# An antibody Fv against ferrous iron transport protein A

The starting design is an antibody Fv whose heavy and light variable domains close around a loop of ferrous iron transport protein A from Myxococcia. Nothing here has been measured: structures and binding effects alike are computed.

Target sequence: MTVRLVDCRKGDRVRIVRLDAGHGASLQLIHLGLDVGHTVEVLQRSPLHGPVLVSHDGTEVAIGHGLAEKILVEKE

Starting design: VH: EVQLLESGGDLIQPGGSLRLSCAASGVTDDYSETSWVRQAPGKGLEWVSIIYADDRTYYADSVKGRFTISRDNSKNTLYLQMHSLRAEDTAVYYCARYDSEDDDLVWGKGTTVTVSS VL: DIVMTQSPSFLSASVGDRVTITCRASQGFVIFLAWYQQKPGKAPKLLIQAASNLQSGVPSRFSGSGSGTEFTLTISSLQPEDFATYYCQQGGDDSTTFGQGTKVEIK

This is the structural model for those sequences.
């Protein structure tokens, strides 16, 4: 089942399957060192709608709330 | 654009109960995390509670056991049920929600709760 | 609970001044820190997320820095519309806390 990254819970391991956004969002993802097909683990979320912290290959990446809403994932 | 309007604030005696509402308009998605934040007169901001898209809820220690956050998605409305109110609960209560179209945090105008004898 | 302590609590400054506000965590390691501006009678406005990331539409004279337990908000050249109260905020999954606020006033 495909869900938004922003709606994942701490501890979820998910695979990026699609960006539901324009070309700029794809560049933002690449600049963060992420791409479609990558698996990330959700490490932390902020209660006042802040960024989502994920781990990819042992590297922690902070993804802004707006971008995290546009990243579609599947649980593994 | 998302707009938020709080209501239900009142003057009440210690030990009383109130239910606050936060009505949302301009919402384009059924799932949204929403928070309550309060501000006592002349004081700073204090986070109160959040409800996440999967209905998990969390509370500040100062209100845990006395306050309950809930929502009715059919009405696009968030609630804060308050019991055992204390003088320290006197504040303006804001709701806050993310607006993905504007890429910004949206706040209501606040509703005032006064707990006094 | 992590207490966020801001310094100074009050700051008197003139238009054009460089203003620095510090926020310090009582314990632990703060991963995400946000800065908010609030004017009297209005709801807060988010300025900065993740210590240094400016929100869209926030003037570039605002900047944030820091990590771990100490963070700063800097206004490089204070403008008349910047006289307000500023709050830092840290948060995890299940809780968040604000600093006590820093009021920036006209000298």
């Amino acid at each position: 089942m495909t869900v938004r990254l922003v709606d994942c819970r701490k501890g979820d391991r998910v695979r990026i399957v699609r960006l539901d956004a324009g070309h700029g969002a794809s560049l933002q993802l690449i600049h963060l060192g992420l791409d479609v097909g990558h698996t990330v683990e959700v490490l932390q979320r902020s209660p006042l709608h802040g960024p989502v912290l994920v781990s990819h290959d042992g590297t922690e990446v902070a993804i802004g709330h707006g971008l995290a809403e546009k990243i579609l994932v599947e649980k593994e | 654009e998302v707009q938020l309007l709080e209501s239900g604030g009142d003057l009440i005696q210690p030990g009383g109960s109130l239910r606050l509402s936060c009505a949302a308009s301009g919402v384009t998605d059924d799932y949204s995390e929403t928070s309550w934040v309060r501000q006592a007169p002349g004081k700073g901001l204090e986070w109160v509670s959040i409800i996440y898209a999967d209905d998990r809820t969390y509370y500040a220690d100062s209100v845990k056991g006395r306050f309950t956050i809930s929502r009715d998605n059919s009405k696009n409305t968030l609630y804060l049920q308050m019991h055992s109110l204390r003088a320290e609960d006197t504040a303006v209560y804001y709701c806050a929600r993310y607006d993905s179209e504007d890429d910004d945090l949206v706040w209501g105008k606040g509703t005032t709760v006064t707990v006094s004898s | 609970d992590i207490v966020m302590t801001q310094s100074p609590s009050f700051l008197s400054a003139s238009v054009g001044d460089r203003v620095t506000i510090t926020c310090r965590a009582s314990q632990g390691f703060v991963i995400f820190l946000a800065w908010y501006q609030q004017k009297p009678g209005k709801a807060p406005k988010l300025l900065i997320q993740a210590a240094s990331n400016l929100q869209s539409g926030v003037p570039s004279r605002f900047s944030g820095s820091g990590s771990g337990t100490e963070f700063t908000l800097t206004i490089s050249s204070l403008q008349p519309e910047d006289f307000a109260t500023y709050y830092c905020q840290q948060g995890g999954d299940d809780s968040t806390t604000f600093g006590q606020g820093t009021k920036v006033e006209i000298k």

Binder residues carry H: or L: for the heavy or light chain, and target residues have no prefix. Numbering is sequential along each chain and follows no antibody scheme.

The enclosed loop runs from Arg45 to Pro51. Pro47 rests against H:Trp47, H:Ile50 and L:Thr96, Leu48 against L:Gln89 and L:Phe98, and His49 against H:Tyr98 and H:Leu105. On one flank, H:Glu33 and H:Asp54 form salt bridges with Arg45 and Arg9, respectively. On the other, CDR-L1 lies over the strand residues Gln44, Leu53 and Ala62.

Each variant is compared with its parent, the best design up to that point.

## The light-chain loops and the edge of CDR-H3

The first variant has serine in place of L:Asp94, a CDR-L3 residue that only grazes Pro47. It is predicted to bind more weakly. No reliable pose emerges, and so faint an original contact does not explain the loss.

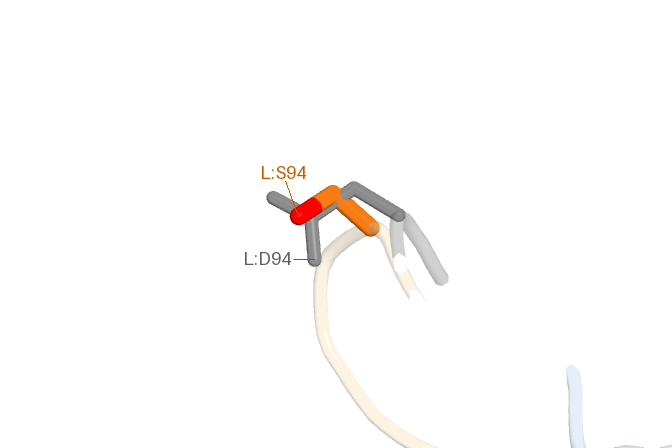
Serine in place of L:Asp94, with no target residue near enough to draw; close-ups show old side chains in gray, new ones in orange and target residues in blue. In every panel, a dashed line is a polar contact in that particular model; only those that persist from model to model count as bonds in the text.

Next come tryptophan in place of H:Ser100, which brushes Glu69, and leucine in place of L:Phe32, which lies against Pro51, Leu53 and Ala62. Predicted affinity is lower, and the pose is uncertain. Leucine may cover that nonpolar patch less well than a flat ring, though the bulky tryptophan could equally be responsible.

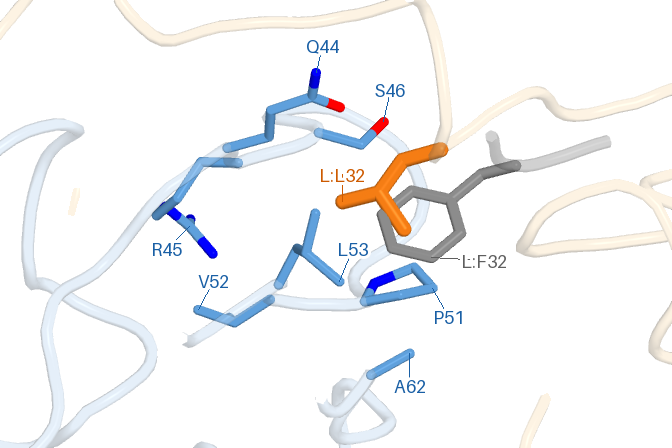
Leucine in place of L:Phe32, near Pro51, Leu53 and Ala62.

Another variant puts asparagine in place of H:Ser100, beside Glu69, and tyrosine in place of L:Ile31, which contacts Gln44 and Leu53. This pair is predicted to diminish binding sharply. Both side chains grow, but without a dependable pose neither can be shown to be at fault.

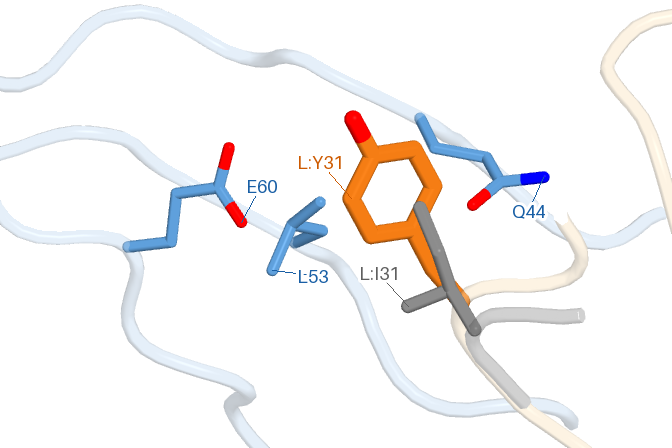
Tyrosine in place of L:Ile31, near Gln44, Leu53 and Glu60.

Arginine in place of H:Asp29 and glycine in place of H:Ser100 alter marginal contacts with Arg4 and Glu69. With them comes valine in place of L:Gly91, whose backbone hydrogen-bonds to Gln44. The variant is predicted to bind worse and has no settled pose. Charge repulsion near Arg4 or an awkward fit for the branched valine could contribute.

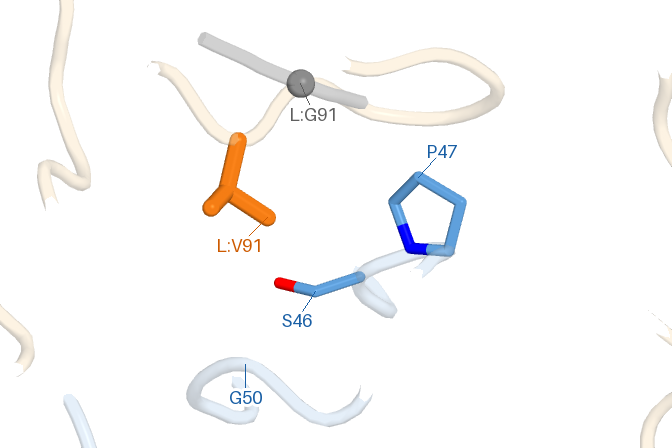
Valine in place of L:Gly91, near Ser46, Pro47 and Gly50.

## CDR-H3 around His49

H:Tyr98 spans His49, His65, Gly66 and Glu69 and hydrogen-bonds to the Gly66 backbone. Isoleucine in place of this tyrosine is combined with arginine in place of H:Asp103, which skims Gly66, and methionine in place of L:Gln89, which touches Leu48. Predicted affinity is much lower. The model cannot place the complex with confidence, but isoleucine's inability to form side-chain hydrogen bonds is one plausible cost.

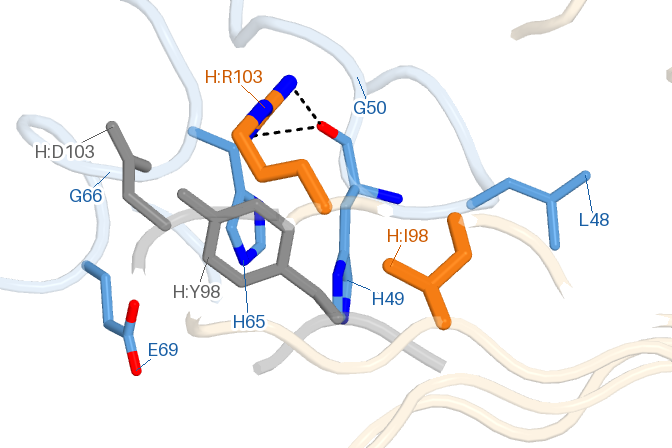
Isoleucine in place of H:Tyr98 and arginine in place of H:Asp103, near His49, His65, Gly66 and Glu69.

The next variant has threonine in place of H:Leu105, which lies against His49, isoleucine in place of H:Thr34, which just reaches it, and arginine in place of L:Ala50, at the edge of Pro51. It is predicted to bind far more weakly, again without a trustworthy pose. Lost packing around His49 or crowding by arginine may be involved.

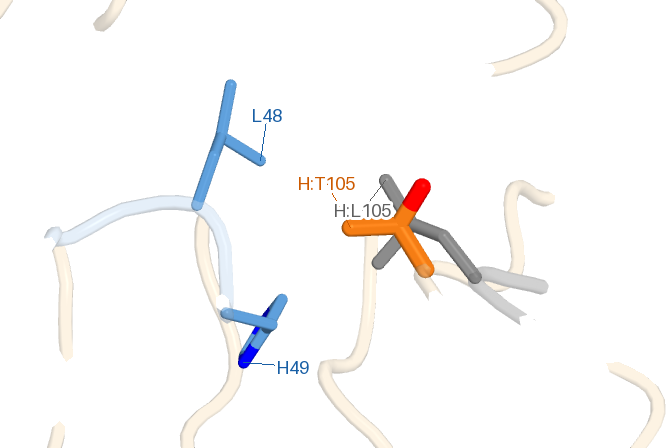
Threonine in place of H:Leu105, near Leu48 and His49, with the variant laid onto the parent's pose.

Serine in place of H:Leu105 changes that His49 contact alone. The mutation is predicted to diminish binding. Although the pose is unresolved, this result and the threonine variant together suggest that a small polar side chain cannot supply the nonpolar surface that leucine offers.

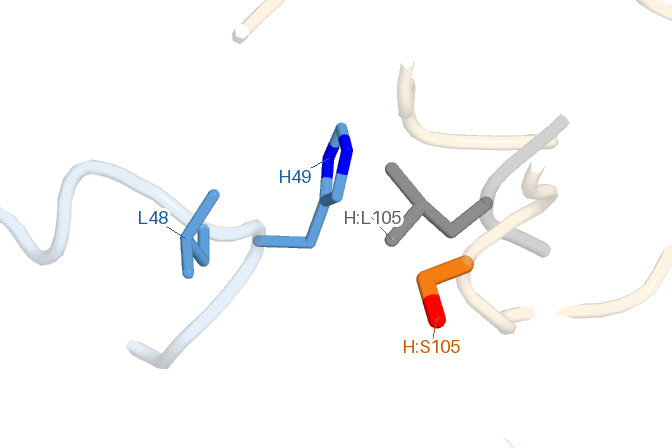
Serine in place of H:Leu105, near Leu48 and His49.

Aspartate in place of H:Tyr98 removes the ring lying between His49 and the target helix at His65. It comes with tyrosine in place of H:Ser100 and proline in place of L:Ser95, which lightly touch Glu69 and Pro47. Predicted affinity is essentially unchanged, and the parent is kept. H:Asp98 hydrogen-bonds to His49 and His65, H:Asp103 now bonds to His49, H:Tyr100 meets Arg4 and Glu69, and L:Pro95 has no lasting contact. These gains may be offset by repulsion between H:Asp98 and Glu69 and by lost packing, including H:Tyr52 against Arg45 and L:Gln89 against Leu48.

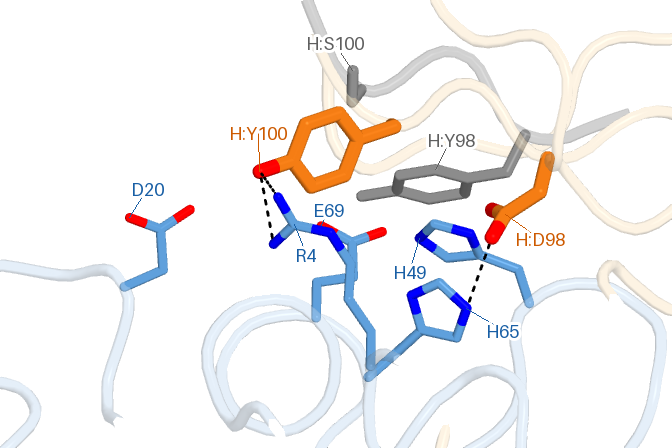
Aspartate in place of H:Tyr98 and tyrosine in place of H:Ser100, near Arg4, His49, His65 and Glu69, with the parent laid onto the new pose.

The same positions, with the same original contacts, then receive glutamate in place of H:Tyr98, asparagine in place of H:Ser100 and threonine in place of L:Ser95. This variant is predicted to bind more tightly and becomes the parent. H:Glu98 hydrogen-bonds to both the side chain and backbone of His49 and touches His65, while H:Asp103 also bonds to His49. H:Asn100 rests against Glu69, H:Trp47 reaches Leu48, and L:Thr95 stays peripheral. Glutamate's longer reach may suit His49 well enough to outweigh nearby Glu69 and the loss of the L:Gly91 bond to Gln44, although no mutation is isolated.

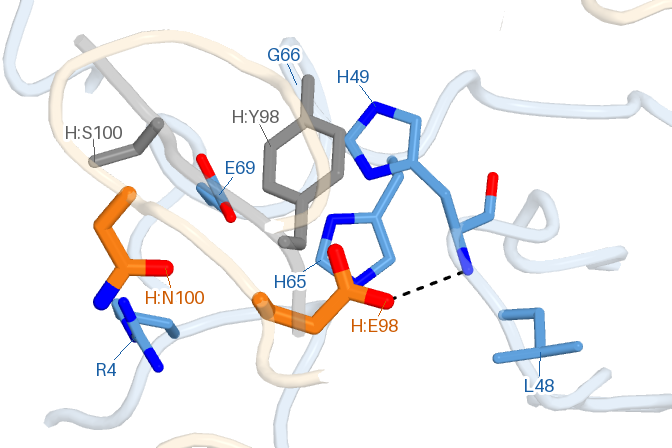
Glutamate in place of H:Tyr98 and asparagine in place of H:Ser100, near His49, His65 and Glu69.

## Both sides of the central loop

Glycine in place of H:Tyr52 removes the CDR-H2 ring that lies against Arg45. The variant is predicted to bind worse. Glycine makes only a glancing contact with Arg9, and H:Glu98 loses His65. The ring probably provides a useful shelf for the long arginine side chain.

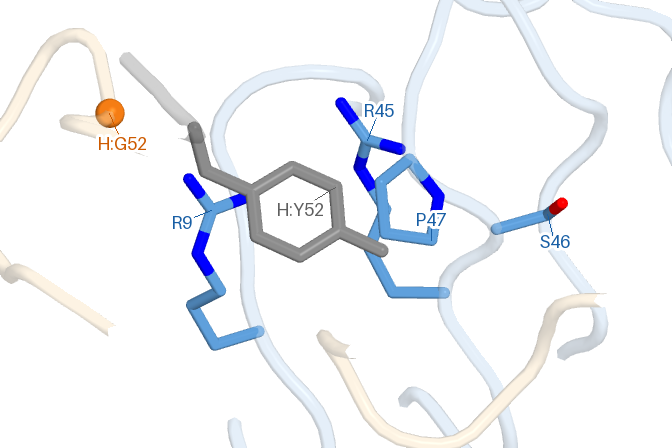
Glycine in place of H:Tyr52, near Arg9, Arg45 and Pro47.

In this parent, L:Gly91 merely brushes Gln44 and Ser46. Proline in place of this glycine is predicted to boost binding, and the mutation is carried forward. The new ring sits against Pro51, while L:Phe32 gains contact with Ala62 and L:Asp93 with Gln44. Proline may both fill space and steady CDR-L3. Bulk alone may not suffice, since valine here belonged to a variant with lower predicted affinity, albeit on another parent.

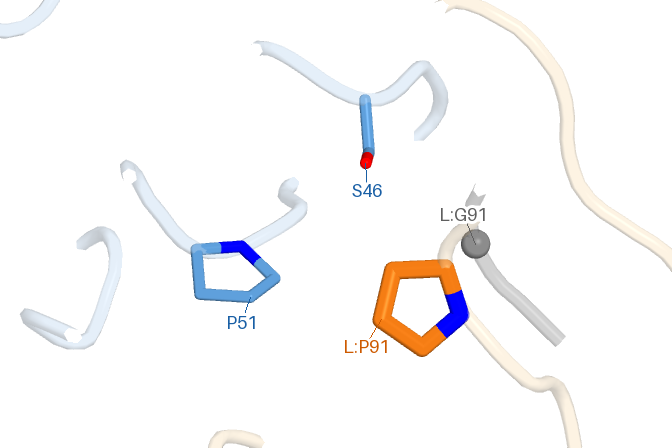
Proline in place of L:Gly91, near Ser46 and Pro51.

Tyrosine in place of H:Glu33, the salt-bridge partner of Arg45, is combined with arginine in place of H:Asp103, which hydrogen-bonds to His49, and glutamate in place of H:Asp104, which grazes His49. Predicted affinity is far lower. No credible pose results, but removing carboxylates from both Arg45 and His49 is a likely cause.

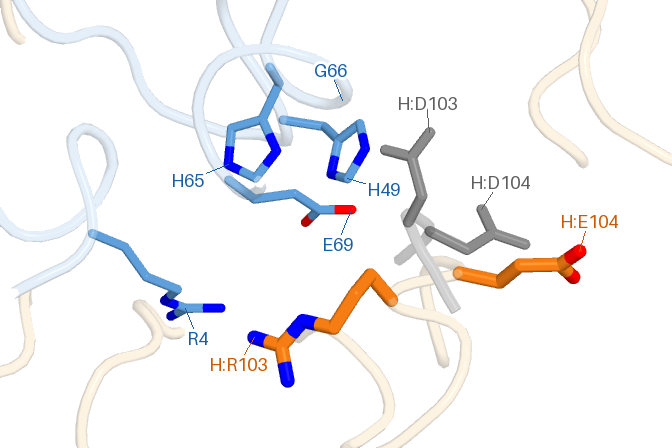
Arginine in place of H:Asp103 and glutamate in place of H:Asp104, near His49, Gly66 and Glu69, with the variant laid onto the parent's pose.

Tyrosine in place of L:Ile31, which now contacts Leu53, is paired with methionine in place of H:Thr34, which has no persistent target contact. The variant is predicted to bind better and takes over as parent. L:Tyr31 covers Leu53 and Ala62 and hydrogen-bonds to Glu60, a natural fit for a ring with a polar tip. H:Met34 stays off the target, though it could act indirectly. L:Tyr31 and H:Asn100 together were predicted to weaken the starting design greatly, so their value evidently depends on the other mutations present.

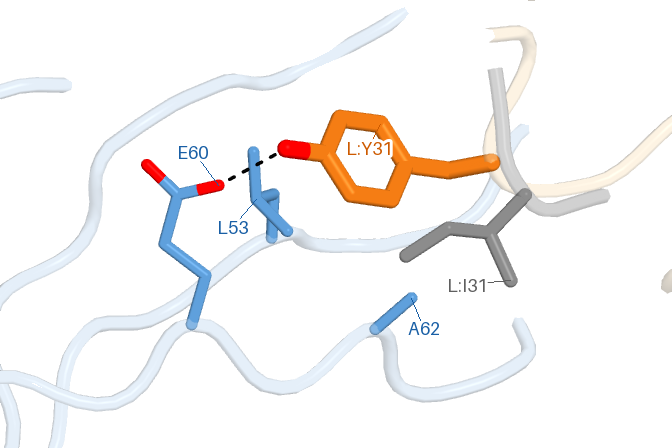
Tyrosine in place of L:Ile31, near Leu53, Glu60 and Ala62.

## The heavy-chain loops facing Arg9 and Glu69

Tryptophan in place of H:Asp54, which forms the salt bridge with Arg9, comes with serine in place of H:Asp30 and glycine in place of H:Asp55, neither of which holds a target contact. The variant is predicted to bind much more weakly. Tryptophan lies against Arg9, the other new residues remain out of contact, and H:Ser35 loses Leu48. Packing probably cannot replace the charge pair, and shedding so much negative charge may be costly beside this basic patch.

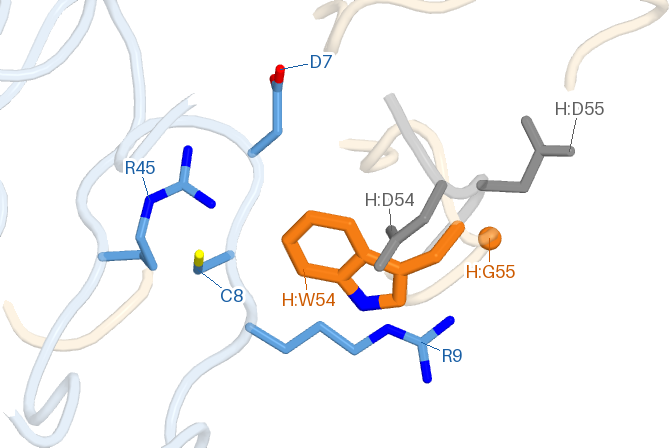
Tryptophan in place of H:Asp54 and glycine in place of H:Asp55, near Asp7, Arg9 and Arg45.

Proline in place of H:Tyr52 puts a different ring at the Arg45 contact. It is predicted to diminish binding greatly. Proline still touches Arg45, and new hydrogen bonds form to Leu48 and His49, but H:Trp47 loses Pro47 and Leu48, and H:Ser35 loses Leu48. Its constrained backbone may distort CDR-H2 and unseat the target loop.

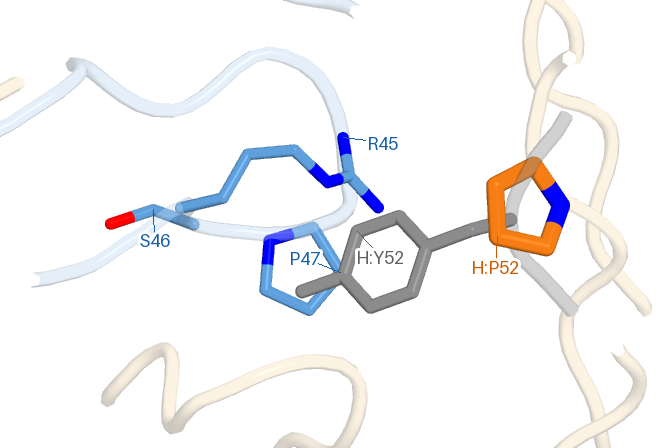
Proline in place of H:Tyr52, near Arg45, Ser46 and Pro47.

Tryptophan in place of H:Asp54, the partner of Arg9, is also combined with asparagine in place of H:Tyr31 and aspartate in place of H:Glu101, both without stable target contacts. Predicted affinity is lower. Tryptophan touches Asp7 and Arg9, H:Asn31 skims Arg4, and H:Asp101 remains clear of the target. The missing salt bridge, shared by both H:Trp54 variants, is the likeliest explanation.

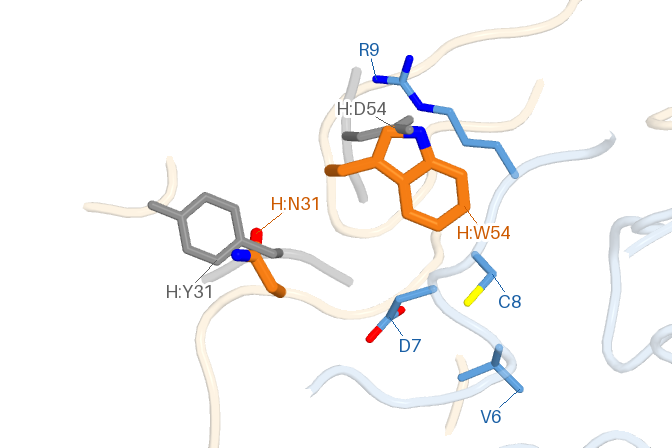
Tryptophan in place of H:Asp54 and asparagine in place of H:Tyr31, near Asp7, Cys8 and Arg9.

Another variant has arginine in place of H:Glu98, which hydrogen-bonds to His49, and aspartate in place of H:Asn100, which touches Arg4 and Glu69. It also has phenylalanine in place of L:Tyr31, which contacts Leu53, Ala62 and Glu60. It is predicted to bind far worse. H:Arg98 forms a salt bridge with Glu69 and touches His49 without hydrogen-bonding to it. H:Asp100 drops out of contact, L:Phe31 keeps only Leu53, and L:Thr96 loses Leu48. The new charge pair apparently cannot repay these combined losses.

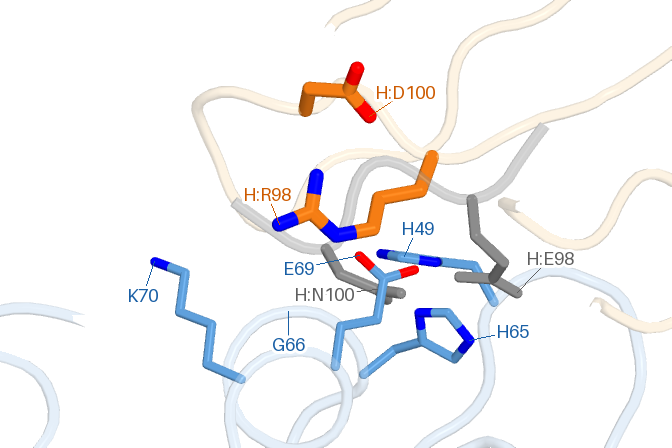
Arginine in place of H:Glu98 and aspartate in place of H:Asn100, near His49, His65 and Glu69, with the parent laid onto the new pose.

## What the target asks of a binder

The best design carries H:Met34, H:Glu98, H:Asn100, L:Tyr31, L:Pro91 and L:Thr95. It has a confidently modelled interface and is predicted to bind far more tightly than the starting design.

Final design: VH: EVQLLESGGDLIQPGGSLRLSCAASGVTDDYSEMSWVRQAPGKGLEWVSIIYADDRTYYADSVKGRFTISRDNSKNTLYLQMHSLRAEDTAVYYCAREDNEDDDLVWGKGTTVTVSS VL: DIVMTQSPSFLSASVGDRVTITCRASQGFVYFLAWYQQKPGKAPKLLIQAASNLQSGVPSRFSGSGSGTEFTLTISSLQPEDFATYYCQQPGDDTTTFGQGTKVEIK

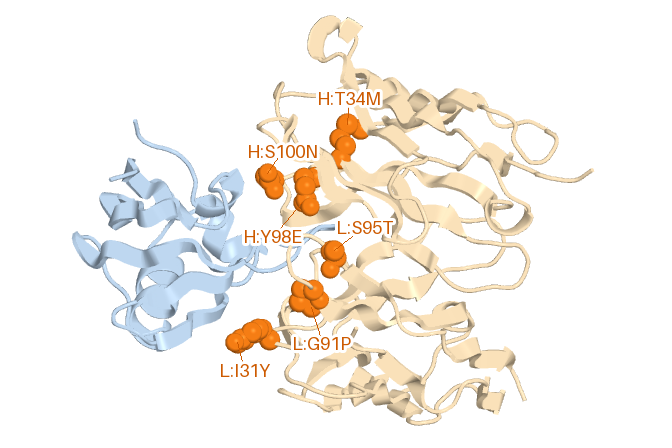
The whole final complex, with the target in pale blue, the binder in pale orange and side chains that differ from the start as orange spheres.

The predictions favor a largely nonpolar cradle for Pro47 and Leu48, built from H:Val37, H:Trp47, H:Ile50, L:Thr96 and L:Phe98. At His49 they favor hydrogen-bonding carboxylates, H:Glu98 and H:Asp103, backed by the hydrophobic H:Leu105. The basic flank is best matched by acids, H:Glu33 for Arg45 and H:Asp54 for Arg9, with the aromatic H:Tyr52 supporting Arg45. On the light chain, L:Pro91 and L:Phe32 cover Pro51, and in this setting L:Tyr31 bridges the nonpolar strand surface and Glu60.

The predictions disfavor small polar residues in place of H:Leu105 and glycine or proline in place of H:Tyr52. Less certainly, because the mutations came in groups, they also argue against trading the salt bridges for aromatic bulk, and against arginine at H:98 or H:103, however inviting the nearby charge of Glu69 looks.